# Nanobody mutations against tryparedoxin

Target, tryparedoxin from Trypanosoma brucei brucei: MSGLAKYLPGATNLLSKSGEVSLGSLVGKTVFLYFSASWCPPCRGFTPVLAEFYEKHHVAKNFEVVLISWDENESDFHDYYGKMPWLALPFDQRSTVSELGKTFGVESIPTLITINADTGAIIGTQARTRVIEDPDGANFPWPN

Starting nanobody, numbered sequentially along the chain: EVQLVESGGGLVQAGGSLRLFCAASGFTLSNSATAWLRQAPGKRREWVAMISKDGETTYADSVKDRFTISRDNAKNTVSLQMNSLKPEDTAIYFCAAGRRVASGPEMLIAHWGQGTQVTVSS

A model of the two together, with the target as the first chain:
């Protein structure tokens, strides 16, 4: 059972580019919860930077990104997610976005929260900055 | 390029007044919620005042009736009038812009300024 299950409603599946996947697909991975929104200009600027890092490193460094979007309009959500190569919390989970924001103390976006997918433990809270400062991931996963 | 730039900070005696300004470039403040936050040495950043895109204002209890947030849409600026200043108001003041969300914090911040120092001497 994924250590992320404690943060999510039971039976939560995630969106992927090829259909829905279960939390079990995250076993053994480092997971970045990406808090973001389409209406947020620095988020729109950061997303391609994160996408480049993801494409370059996600296999070798064994990590996954899950979009946690604050978009309240379904078409805005899908348009924004359409620009991303990773996973996403489904749009019908709007209350879960709020609960995750509270749990991880998210006051601003974009924010990346780094989680051990097996235990649910928080590894770090500064990955947004670290992706920019350490684009080769030399100090990945950037613990607190 | 999107920027928020604060100005108007400085040194003032207790009981005095100061007016802070926040100028936005690269986006329009009237389409955003805008807030002032402050951070005193060794403390967590705290909310001071917010103005919604519709012009509704909210204040922290500690500054209510002493501080006034306002927006000038023509100049794309938000200001904070600070009256009856106390040494406890000493902090770096940050302008922030974002959006009110239904079940999150009062405002989810998308942009931060660099901050301006306010020092209130006794």
């Amino acid at each position: 059972m994924s250590g992320l299950a404690k943060y999510l409603p039971g039976a939560t599946n995630l969106l992927s580019k090829s259909g829905e996947v279960s939390l079990g697909s995250l076993v053994g991975k480092t997971v970045f919860l990406y808090f973001s929104a389409s209406w947020c200009p620095p988020c729109r600027g950061f997303t391609p930077v994160l996408a480049e890092f993801y494409e370059k490193h996600h296999v070798a460094k064994n990590f996954e990104v899950v979009l946690i979007s604050w978009d309240e309009n379904e078409s805005d959500f899908h348009d924004y997610y359409g620009k991303m190569p990773w996973l996403a919390l489904p749009f019908d989970q709007r209350s879960t976005v709020s609960e995750l924001g509270k749990t991880f103390g998210v006051e601003s976006i974009p924010t990346l929260i780094t989680i051990n997918a097996d235990t649910g433990a928080i590894i770090g809270t500064q990955a947004r900055t670290r992706v920019i400062e350490d684009p080769d991931g030399a100090n990945f996963p950037w613990p607190n | 390029e999107v920027q928020l730039v604060e100005s108007g900070g400085g040194l003032v005696q207790a009981g005095g007044s100061l007016r802070l300004f926040c100028a936005a470039s690269g986006f329009t403040l009237s389409n955003s919620a805008t807030a002032w936050l402050r951070q005193a040495p060794g403390k967590r950043r705290e909310w001071v005042a917010m103005i919604s895109k519709d012009g509704e204002t909210t204040y922290a209890d500690s500054v209510k009736d002493r501080f006034t947030i306002s927006r000038d849409n023509a100049k794309n600026t938000v200001s904070l009038q600070m009256n009856s200043l106390k040494p406890e108001d000493t902090a770096i003041y940050f302008c922030a812009a974002g959006r009110r969300v239904a079940s999150g914090p009062e405002m989810l911040i998308a942009h931060w300024g660099q901050g301006t120092q306010v020092t209130v001497s006794s």

Nothing was measured in the lab; all structures and effects on binding were predicted by a model.

1. H111L replaced the binder's CDR3 residue His111, which lay against target Pro41 and Pro42. The variant gave a large predicted gain and became the running best. Leu111 kept the contact with Pro42, while binder framework residue Val2 reached Pro41. A nonpolar side chain probably suited these proline rings better than a polar imidazole.

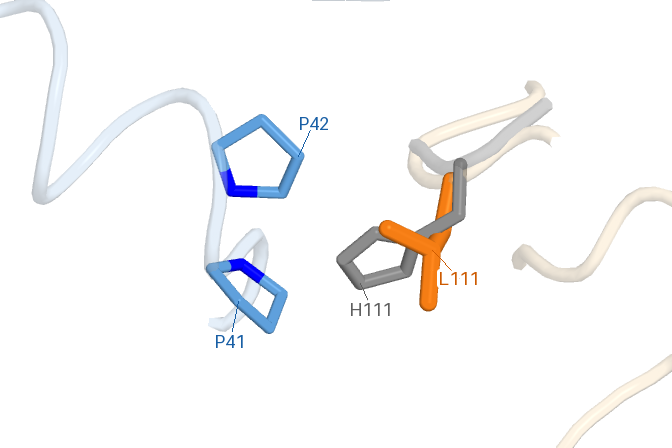
H111L beside target Pro41 and Pro42, with the old side chain gray, the new one orange and target residues blue. Only one of the repeated predictions is pictured each time, with dashes for its possible hydrogen bonds; the text goes by what most predictions agree on, which may be fewer bonds.

2. A110W enlarged CDR3 residue Ala110, which touched target Cys40. It was predicted to be neutral and was not kept. Trp110 spread over target Trp39, Cys40, Pro41 and Pro42, and binder Val2 replaced Leu111 against Pro42. The added surface may only have offset the cost of accommodating the ring.

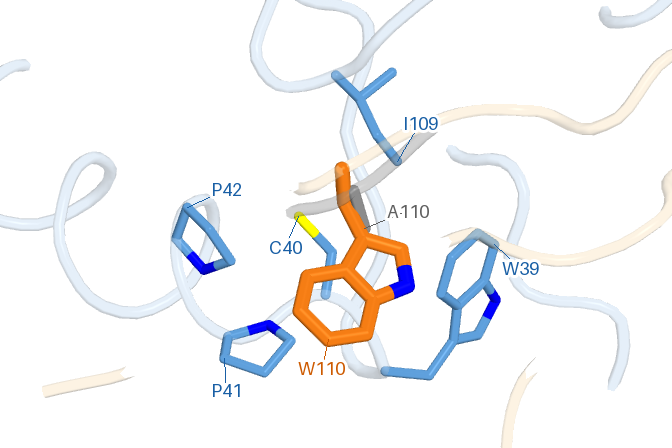
A110W with target Trp39, Cys40, Pro41, Pro42 and Ile109.

3. E106Y changed Glu106, a CDR3 residue with no stable target contact. The variant scored below the running best and was dropped. Tyr106 hydrogen-bonded to the backbone of target Val106, but the binder shifted, and its Val2 and Leu111 left the target prolines. That loss plausibly outweighed the new bond.

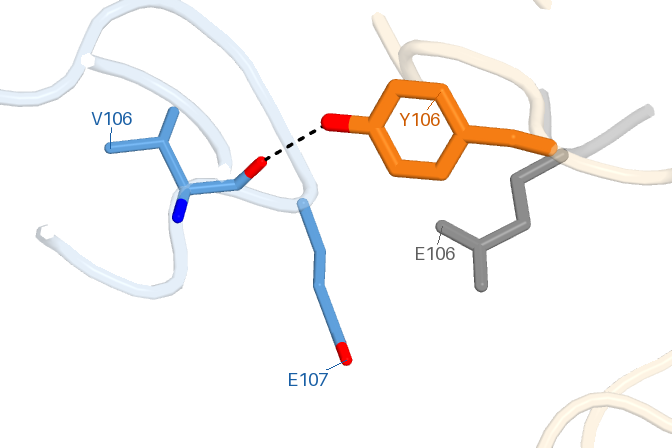
E106Y with target Val106 and Glu107.

4. L108I altered CDR3 residue Leu108, which sat among target Trp39, Trp70, Glu107, Ser108 and Ile109. It came out behind in the prediction, so leucine stayed. Ile108 kept those neighbours and added target Val106. Binder Trp112 reached target Ser108, while Leu111 lost target Pro42. Isoleucine's shape may have seated the loop less well despite its wider contacts.

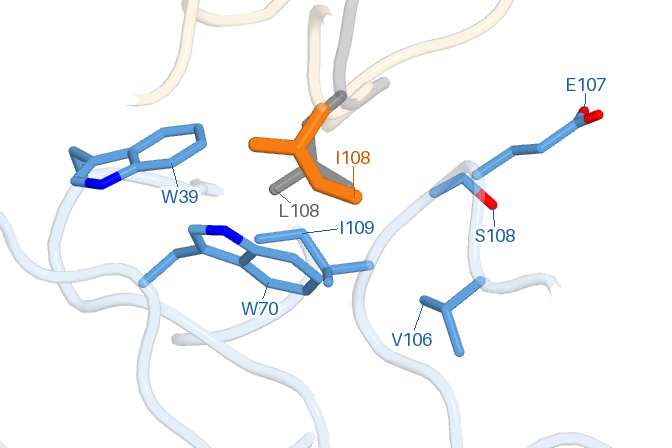
L108I with target Trp39, Trp70 and Val106 through Ile109.

5. V101H put histidine in place of CDR3 residue Val101, which rested on target Trp70. The predicted loss was large, and the mutation was discarded. His101 still touched Trp70, and binder Leu108 gained target Val106, so the contacts did not explain the result. A larger, more polar side chain may have fitted poorly beside the indole.

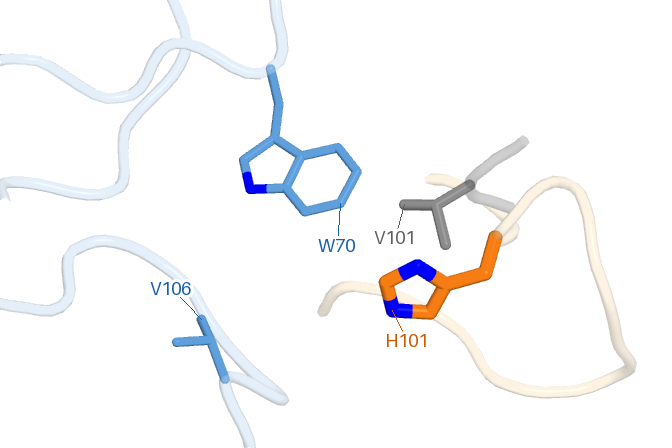
V101H with target Trp70 and Val106.

6. L108V shortened binder Leu108, which contacted target Trp39, Trp70 and Glu107 through Ile109. This variant scored above the running best and replaced it. Val108 kept the hydrophobic partners Trp39, Trp70 and Ile109 but released Glu107 and Ser108. Binder Val101 now reached target Glu72, and Ser103 met target Arg94 and hydrogen-bonded through its backbone to Trp70. Being smaller than leucine or isoleucine, valine probably let the loop settle closer.

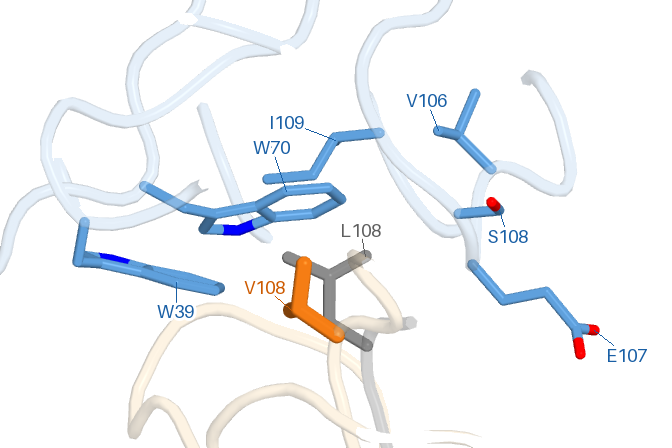
L108V with target Trp39, Trp70 and Val106 through Ile109.

7. G98F added an aromatic side chain at CDR3 residue Gly98, which only grazed target Trp39. It was predicted to be strongly deleterious, and glycine was retained. The binder could not be placed reliably, leaving no contacts to interpret. The ring may have lacked room, or the loop may have needed glycine's backbone freedom.

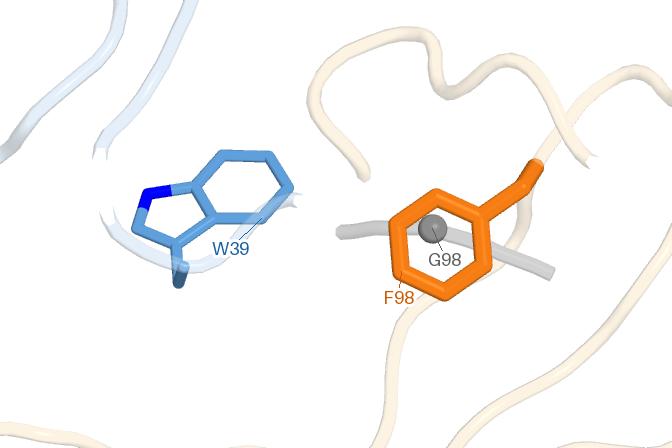
G98F with target Trp39.

8. A110M lengthened binder Ala110, the neighbour of target Cys40. The result was a predicted loss, and the running best stood. Met110 touched target Trp39, Cys40 and Pro41, and binder Val2, Ser103 and Trp112 gained contacts. However, binder Val101 and Ser103 lost target Trp70, and Pro105 lost target Glu107. Accommodating methionine seemed to draw the loop away from Trp70.

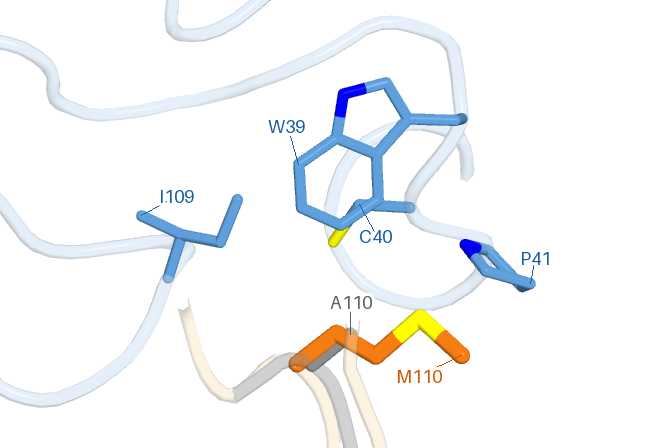
A110M with target Trp39, Cys40, Pro41 and Ile109.

9. A110L swapped the same alanine, still against target Cys40, for leucine. The variant came out far behind in the prediction and was set aside. No dependable bound arrangement emerged. Size alone was an unlikely cause, since tryptophan had been tolerated, although before L108V. Leucine's branched shape, or a closer fit after L108V, may have been responsible.

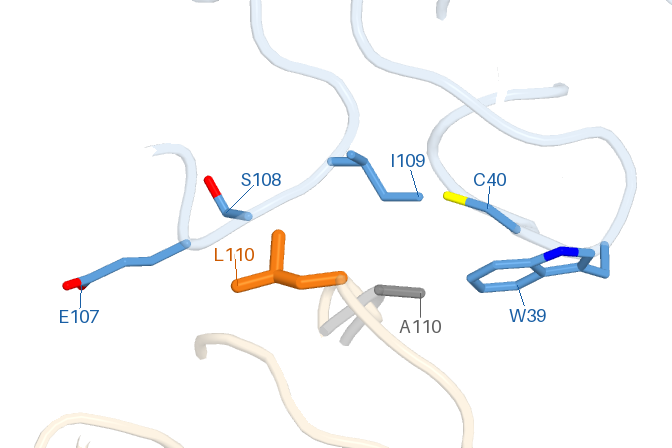
A110L with target Trp39, Cys40 and Glu107 through Ile109.

10. S103G removed the side chain of CDR3 residue Ser103, which touched target Arg94 and used its backbone to hydrogen-bond with target Trp70 and the backbone of Ser98. The variant scored below the running best and was not carried forward. Gly103 held no lasting contact, binder Val101 lost target Trp70 and Glu72, and Ala102 lost its backbone bond to Glu72. New contacts, including a salt bridge from binder Arg99 to Glu72, did not compensate. Glycine probably made this stretch too flexible.

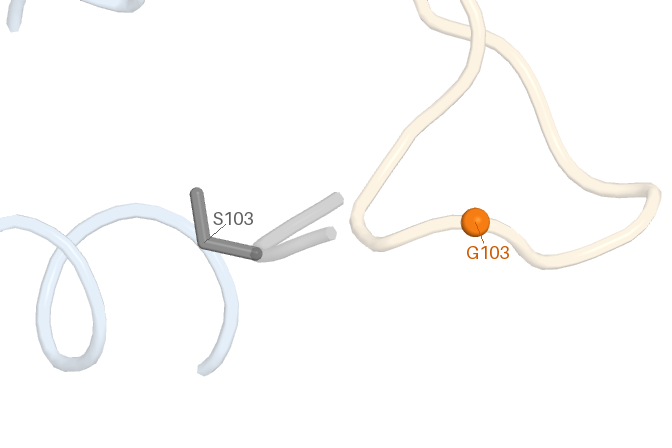
S103G, with the old binder laid onto the new pose and no target residue near enough to draw.

11. S32Y introduced tyrosine at Ser32 in CDR1, which had no consistent contact with the target. A slight predicted gain made this the running best. Tyr32 lay against target Trp39 and Pro41 and hydrogen-bonded to the Trp39 backbone, while binder Val2 added target Pro42. Tyrosine apparently spanned a gap that serine could not, offering both a ring and a hydroxyl.

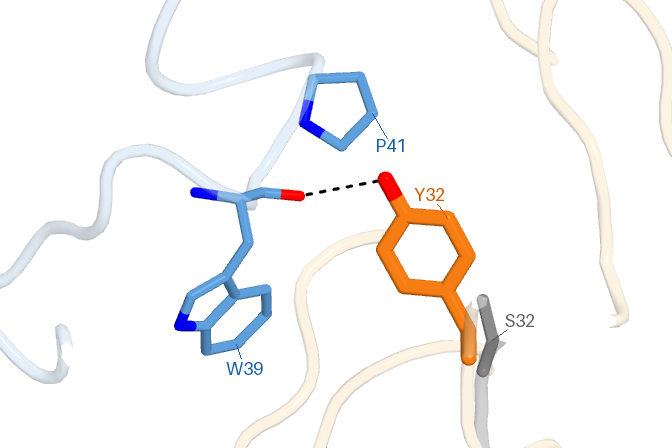
S32Y with target Trp39 and Pro41.

12. V101Y enlarged binder Val101, then in contact with target Trp70 and Glu72. It scored far below the running best, so valine remained. Tyr101 touched target Trp70, Ser98 and Lys102 and hydrogen-bonded to the Ser98 backbone, but no longer met Glu72. Binder Ala102 also lost its bond to Glu72, and Val2 lost target Pro42. As with histidine, a bulky polar ring seemed ill suited to this position.

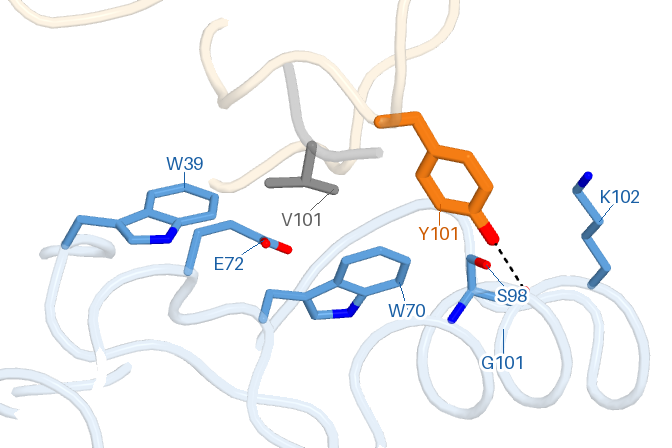
V101Y with target Trp39, Trp70, Glu72, Ser98, Gly101 and Lys102.

13. E106Y was applied to the binder now carrying L108V and S32Y, in which Glu106 still lacked a stable target partner. This time it was predicted to be neutral, and it was not adopted. Tyr106 found no regular partner either. Binder Ser103 gained hydrogen bonds to target Arg94 and Ser98, as did Gly104 to Ser98, while Ala102 lost its bond to target Glu72. These changes may have cancelled out, and the contrast with variant 3 suggested a dependence on the surrounding sequence.

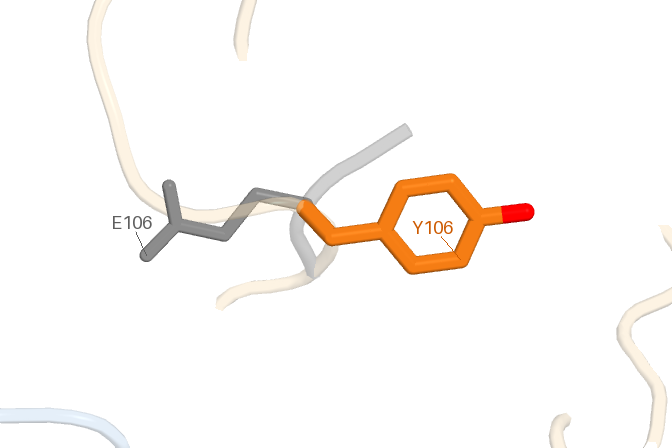
E106Y, with no target residue near enough to draw.

14. I109R placed a charge at CDR3 residue Ile109, which leaned on target Ser108 and formed backbone-to-backbone hydrogen bonds with target Glu107 and Ile109. A large predicted loss followed, and isoleucine was kept. Arg109 preserved those interactions and added a salt bridge to Glu107, while binder Phe27 reached target Pro41 and Ser103 bonded to target Ser98. The contacts did not account for the loss. Possibly β-branched isoleucine supported the extended backbone better, and an exposed salt bridge repaid little.

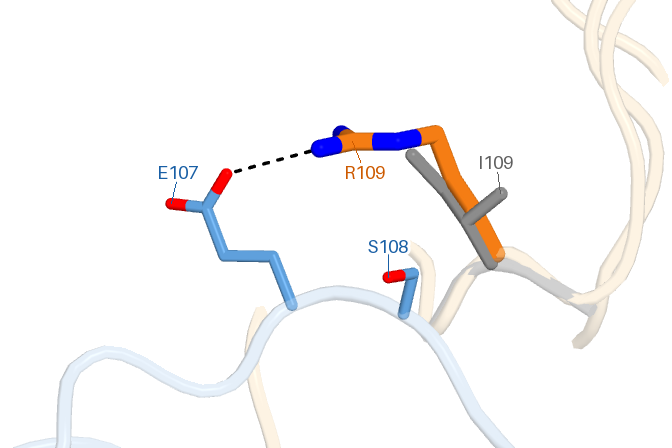
I109R with target Glu107 and Ser108.

The overall best design, H111L+L108V+S32Y, came out far ahead of the starting nanobody in the prediction, with a confidently modelled interface.

Final sequence: EVQLVESGGGLVQAGGSLRLFCAASGFTLSNYATAWLRQAPGKRREWVAMISKDGETTYADSVKDRFTISRDNAKNTVSLQMNSLKPEDTAIYFCAAGRRVASGPEMVIALWGQGTQVTVSS

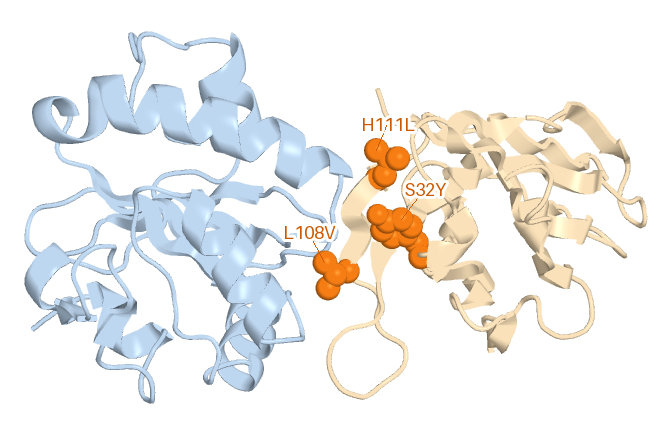
The whole final complex, with the target pale blue, the binder pale orange and side chains that differ from the start as orange spheres.

The predictions favored an interface carried mainly by CDR3, with compact nonpolar side chains against the target's tryptophans. Binder Val108 fitted against target Trp39, Trp70 and Ile109, and Val101 against Trp70 and Glu72. Binder Arg99 lay on target Trp39, and alanine sufficed at 110 beside Cys40. Backbone hydrogen bonds tied binder Ile109 to target Glu107 and Ile109, and Ala102 to Glu72. Near the target prolines, the predictions strongly preferred leucine to histidine at binder position 111 and slightly preferred tyrosine to serine at 32, although the final proline contacts came from Val2 and Tyr32 rather than Leu111.

The changes to avoid in the binder, as modelled, were polar rings at 101, phenylalanine at 98, leucine or methionine at 110, isoleucine at 108, glycine at 103 and arginine at 109. Tyrosine at 106 offered no benefit. Extra contacts often accompanied a predicted loss, so preserving the fit of the whole loop appeared to matter more than extending any single side chain.